Designing a minibinder against a DUF899 domain-containing protein

The target is a DUF899 domain-containing protein from Parenemella sanctibonifatiensis, or possibly one domain of it. Its binding site is largely helical, with adjoining strands and loops, and mixes hydrophobic patches with polar and charged groups.

Target sequence: MSITSPVVDRSTWERAQADHLVHEKAHTRAGDALAAARRRLPLTAVDPVSLPGADGLTTLADIFEGRSQLLAYTFMWHQGRPTAEQCEGCTFSISQISEGTRAYLAERDTTFAVFSEGPWAEISAYRDFMGWSMPWYSTADAQDNPAVDGGGWLRSYVRHGDDVYLANQRRTP

Starting binder, 76 residues: GKFKFSIEEKKKVSKYFNELVDILIKKYDFSNEEGKKKIIEIFEEIKEQIDKEGDPIYSELFDWFMEFWKIILDIL

The two are predicted to dock like this:
């Protein structure tokens, strides 16, 4: 093993560490500012839509289950493929939304649901196989609505009566 | 694509993550920055242990776990 970096005295090393720390702190502050800015972004209205779920066709407003906020994960789906070929990253992402996490969200007037672009029969079978209890809804017939489409998004919505607004969306890893 | 985990392995990993999160939520208050920071510190300690075991698949998987959870903490 060879040393590929210069070797310097402690005081030179300390100055180099201090100089780099200035850049790290600036990066952190920029990240914090972006997070704060994201929370101040405006709302946009969502066109009405109904999605198949366990209780049949359900309006987006009713998916809130009477709460004022909805957090929905869009689960990428490969229609017609076996359960073993469905999105691993999506699976591990929503595995973090335990019953305890959902109870914590409910205390903050927030419902969690999974939206998936697969047909109801396929996505419900996967949920049942995995033993998950959170609500799932199919967006297979709603891919023309940009507020519920696709996969790999975590979206937050707010409701005023039957009017639904998209507040935020973030791409998941 | 390539199959990284069998469906039974996915189920076991999902159960592990679910249980880990439930333990942490019961122990720490997510409503303040101190609790959020403590949970991130615990995830980093778990990541270090996984990296010591040297399995790059589980190391990458836990990176995904941490990134998604940071998004959840930002929302909470």

All structures and outcomes here come from computation rather than experiment. Each step makes substitutions in the binder and is compared with its parent, the best design so far.

1. Q: W64, in binder helix 3, rests against target G89 and P173. What does W64H do? A: The design ranks far higher, and W64H is kept. H64 retains those contacts and hydrogen-bonds to target S93 and the G89 backbone. The smaller, more polar ring probably satisfies groups that tryptophan only covers.

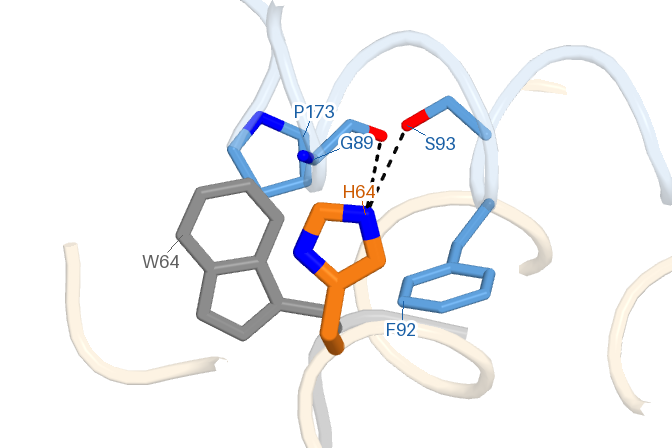
W64H beside target G89, F92, S93 and P173, with the old side chain gray, the new one orange and target residues blue. Throughout, dashed lines are the polar contacts of just the one model drawn; the discussion ignores those that don't recur across predictions.

2. Q: Binder I7 touches target T83 and F129, while binder V21 and F65 meet target Q96. How does I7V/V21I/F65Y fare? A: It is inferior by the score and is dropped. V7 touches target F129 and M130, I21 only grazes Q96, and Y65 adds target F92. Poorer packing along helix 1 may contribute, but no substitution is isolated.

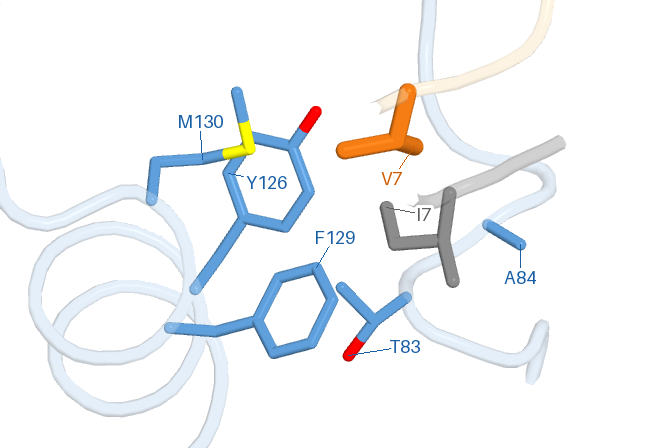
I7V with target T83, A84, Y126, F129 and M130.

3. Q: In helix 1, E8 grazes target F129, and D22 hydrogen-bonds to target S98 and the G100 backbone. What follows from E8Q/D22E? A: The rank is about the same, and neither is kept. Q8 has no lasting contact, while E22 preserves the aspartate's bonds, suggesting that either acid fits.

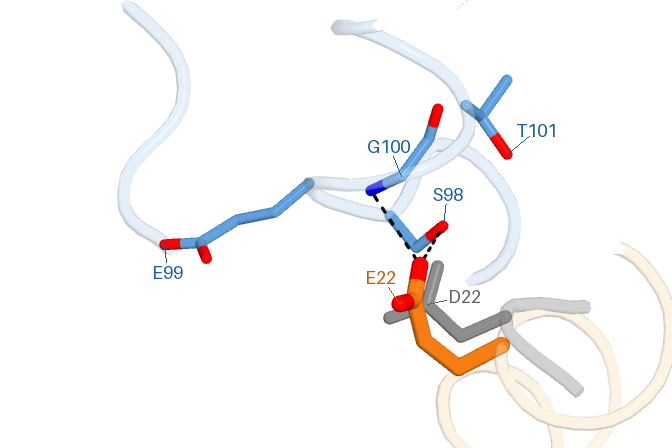
D22E with target S98, E99, G100 and T101.

4. Q: Binder F3 touches target E88 and F92, E67 meets target P173, and L76 meets target Y104 and L105. What about F3K/E67F/L76I? A: This set ranks lower and is discarded. K3 only brushes E88, F67 adds target R170 and T172, and I76 trades L105 for a backbone hydrogen bond to target R108. Lost hydrophobic packing may matter, as may the loss of binder H64's bond to target G89.

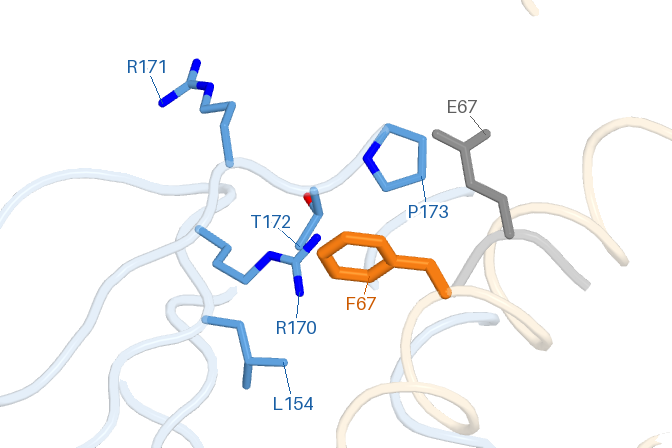
E67F with target L154, R170, T172 and P173.

5. Q: M66, in helix 3, makes no consistent contact with the target. Does M66L matter? A: By the score it is inferior, so methionine stays. L66 also lacks a steady contact. Binder I72 loses its packing against target I97, but the contacts do not explain why.

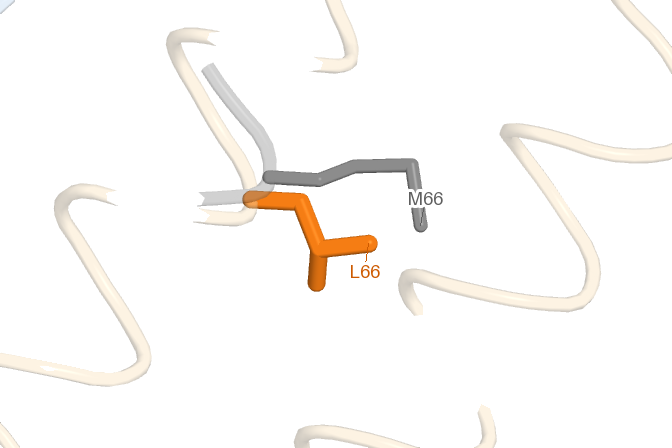
M66L, with no target residue close enough to draw.

6. Q: Binder loop residue F5 lies against target F92 and hydrogen-bonds through its backbone to target E88. What happens with F5Y? A: The ranking hardly moves, and F5 remains. Y5 keeps the backbone bond but leaves F92. New contacts elsewhere, including a salt bridge from binder E33 to target R39, may compensate.

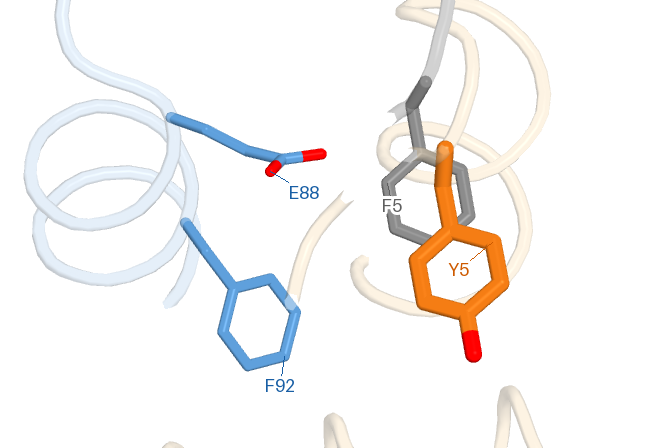
F5Y with target E88 and F92.

7. Q: Binder F5 and L61 both touch target F92, and binder E67 touches target P173. How does F5M/L61I/E67L compare? A: It ranks lower and is set aside. The new side chains keep those partners, but binder positions 4 and 5 lose their backbone bonds to target E88, and binder H64 loses its bond to target G89. The altered shapes may disturb nearby polar contacts.

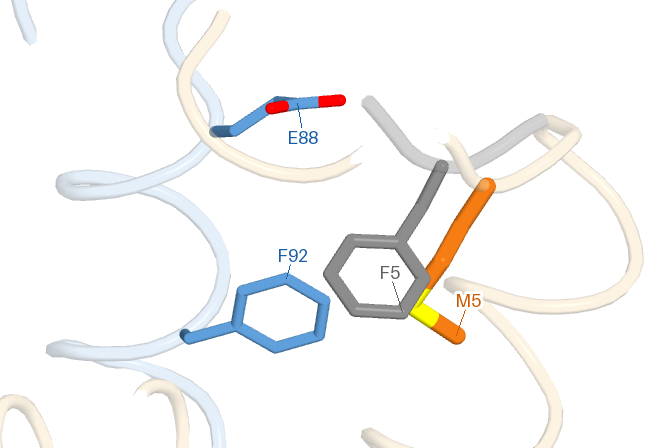
F5M with target E88 and F92.

8. Q: L61, in helix 3, sits against target F92. What does L61E do alone? A: The result is far inferior by the score, and leucine stays. E61 still touches F92, but binder H64 loses its hydrogen bonds to target G89 and S93. A carboxylate is probably costly to bury against an aromatic ring and may unsettle this stretch of helix.

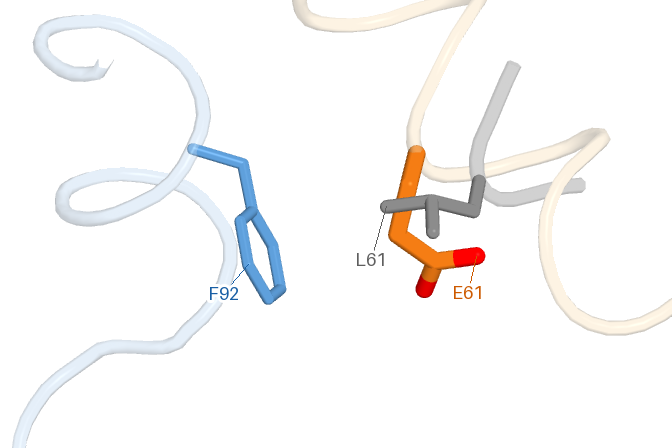
L61E with target F92.

9. Q: The backbone of binder K4 bonds to target E88, while E33, in helix 2, lies near the similarly charged target D32. What comes of K4E/E33N? A: It ranks about level and is not adopted. N33 hydrogen-bonds to target R39, but E4 loses steady contact and binder F5 leaves target E88 and F92. Relief of repulsion may offset those losses.

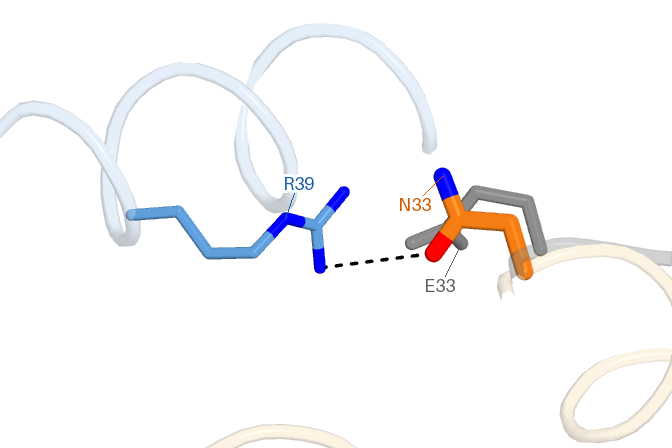
E33N with target R39, the old binder overlaid on the new pose.

10. Q: I7, in helix 1, touches target T83 and F129, whereas I57, in helix 3, has no regular target partner. What is the effect of I7Q/I57K? A: The pair is superior by the score, and both carry forward. Q7 hydrogen-bonds to T83 and packs against target A84 and F129, while K57 makes no steady contact. The new bond is a plausible cause, though K57 could contribute indirectly.

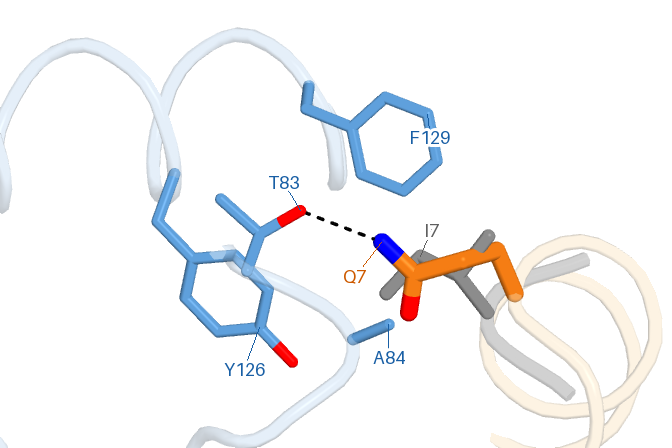
I7Q with target T83, A84, Y126 and F129.

11. Q: Binder loop residue F30 touches target Y104, and binder L61 touches target F92. Where does F30M/L61E rank? A: Far lower, so neither is retained. Both contacts persist, but E61 sits near the negative target E88, and binder H64 loses its bond to target G89. Given step 8, L61E is the likely cause.

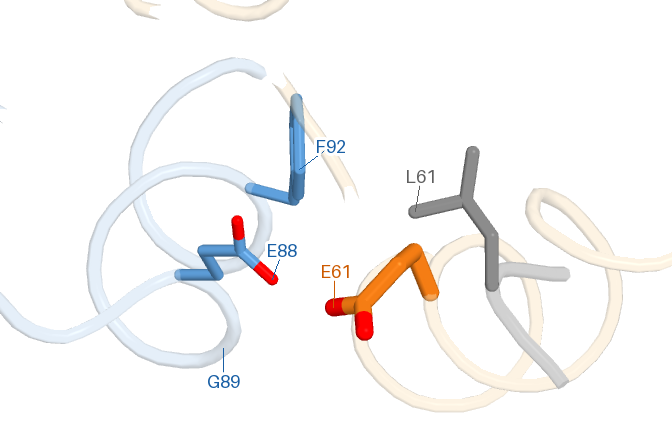
L61E with target E88, G89 and F92.

12. Q: K36, in helix 2, has no stable target contact, and binder E67 rests on target P173. What does K36R/E67D change? A: The score is essentially unchanged, and the best design so far stands. R36 gains no partner and D67 still reaches P173. Preserving both charge and contacts probably accounts for the tie.

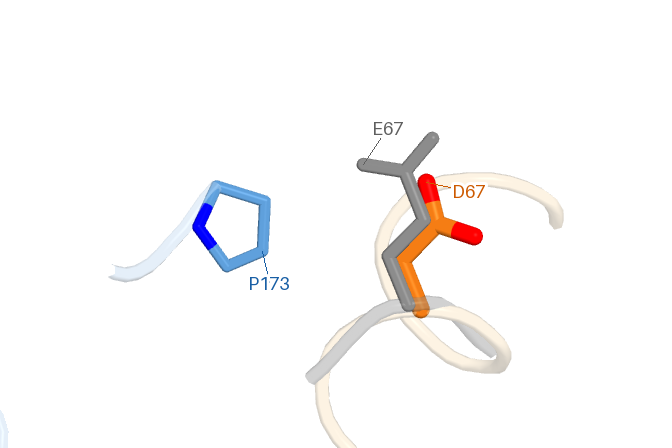
E67D with target P173.

13. Q: Binder Q7 bonds to target T83 and touches A84 and F129, while binder K11 lies along target F129 and M130. How does Q7I/K11M do? A: It proves inferior by the score and is dropped. M11 keeps the lysine's packing partners, but I7 touches T83 without a hydrogen bond. This agrees with step 10, although neither step isolates position 7.

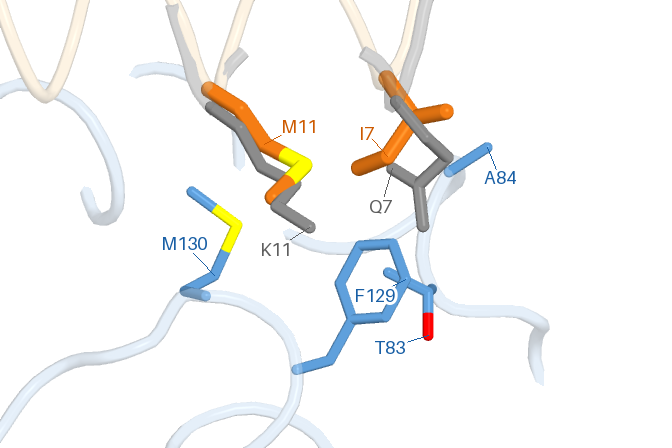
Q7I/K11M with target T83, A84, F129 and M130.

14. Q: I75, at the end of helix 3, contacts target strand residues L71 and L154. What results from I75V? A: The designs rank about equally, and I75 stays. The shorter V75 reaches only L71, suggesting that the L154 contact is dispensable here.

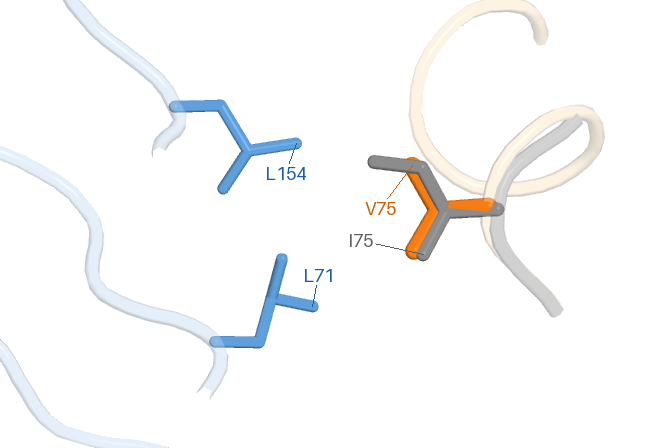
I75V with target L71 and L154.

15. Q: Binder I25, F30 and L76 touch target T101, Y104 and L105, respectively. What happens with I25L/F30I/L76F? A: The combination ranks higher and is kept. L25 adds target G100 and Y104, and I30 stays against Y104. F76 spans target Y104, L105 and R108, with its backbone hydrogen-bonded to R108, and binder D29 gains a bond to Y104. Fuller coverage of this target helix probably helps, but no single substitution can take the credit.

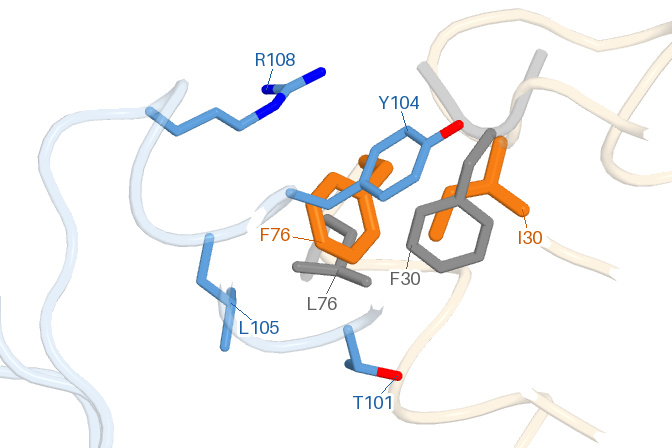
L76F/F30I with target T101, Y104, L105 and R108.

The best design overall carries I7Q/I25L/F30I/I57K/W64H/L76F. It ranks far higher than the start, and its interface is predicted with confidence.

Final binder: GKFKFSQEEKKKVSKYFNELVDILLKKYDISNEEGKKKIIEIFEEIKEQIDKEGDPKYSELFDHFMEFWKIILDIF

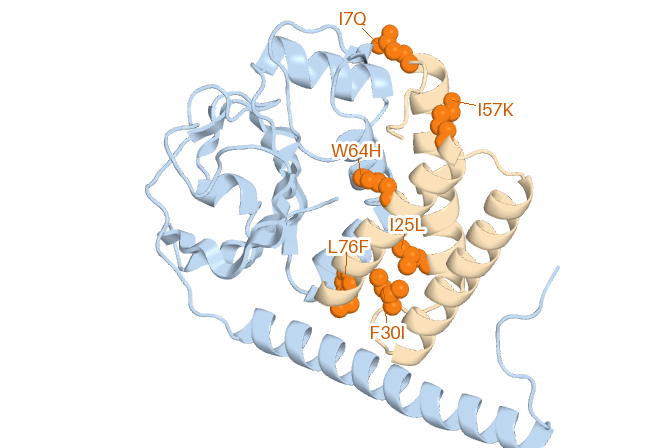
The final complex, with the target pale blue, the binder pale orange and side chains that differ from the start as orange spheres.

What does this target want from a binder? Most clearly, the predictions favor histidine at binder position 64, hydrogen-bonded to target G89 and S93, and leucine at 61 against target F92. Binder F3, F5, V13 and F17 surround that same ring. From combined substitutions, and so less certainly, they favor glutamine at 7 to bond with target T83, and hydrophobic L25, I30 and F76 around target Y104.

The modelled interface also rests on an acid at binder position 22 near target S98, and on the untested binder residues S14, N18, F68 and D74. Conservative changes at binder positions 22, 67 and 75 appear tolerated.

Above all, the predictions argue against glutamate at binder position 61. They also disfavor M66L, despite its lack of direct contact, and the tested combinations with a hydrophobic residue at 67. Every variant that loses the bond from binder H64 to target G89 ranks lower, so that bond is worth preserving for predicted binding.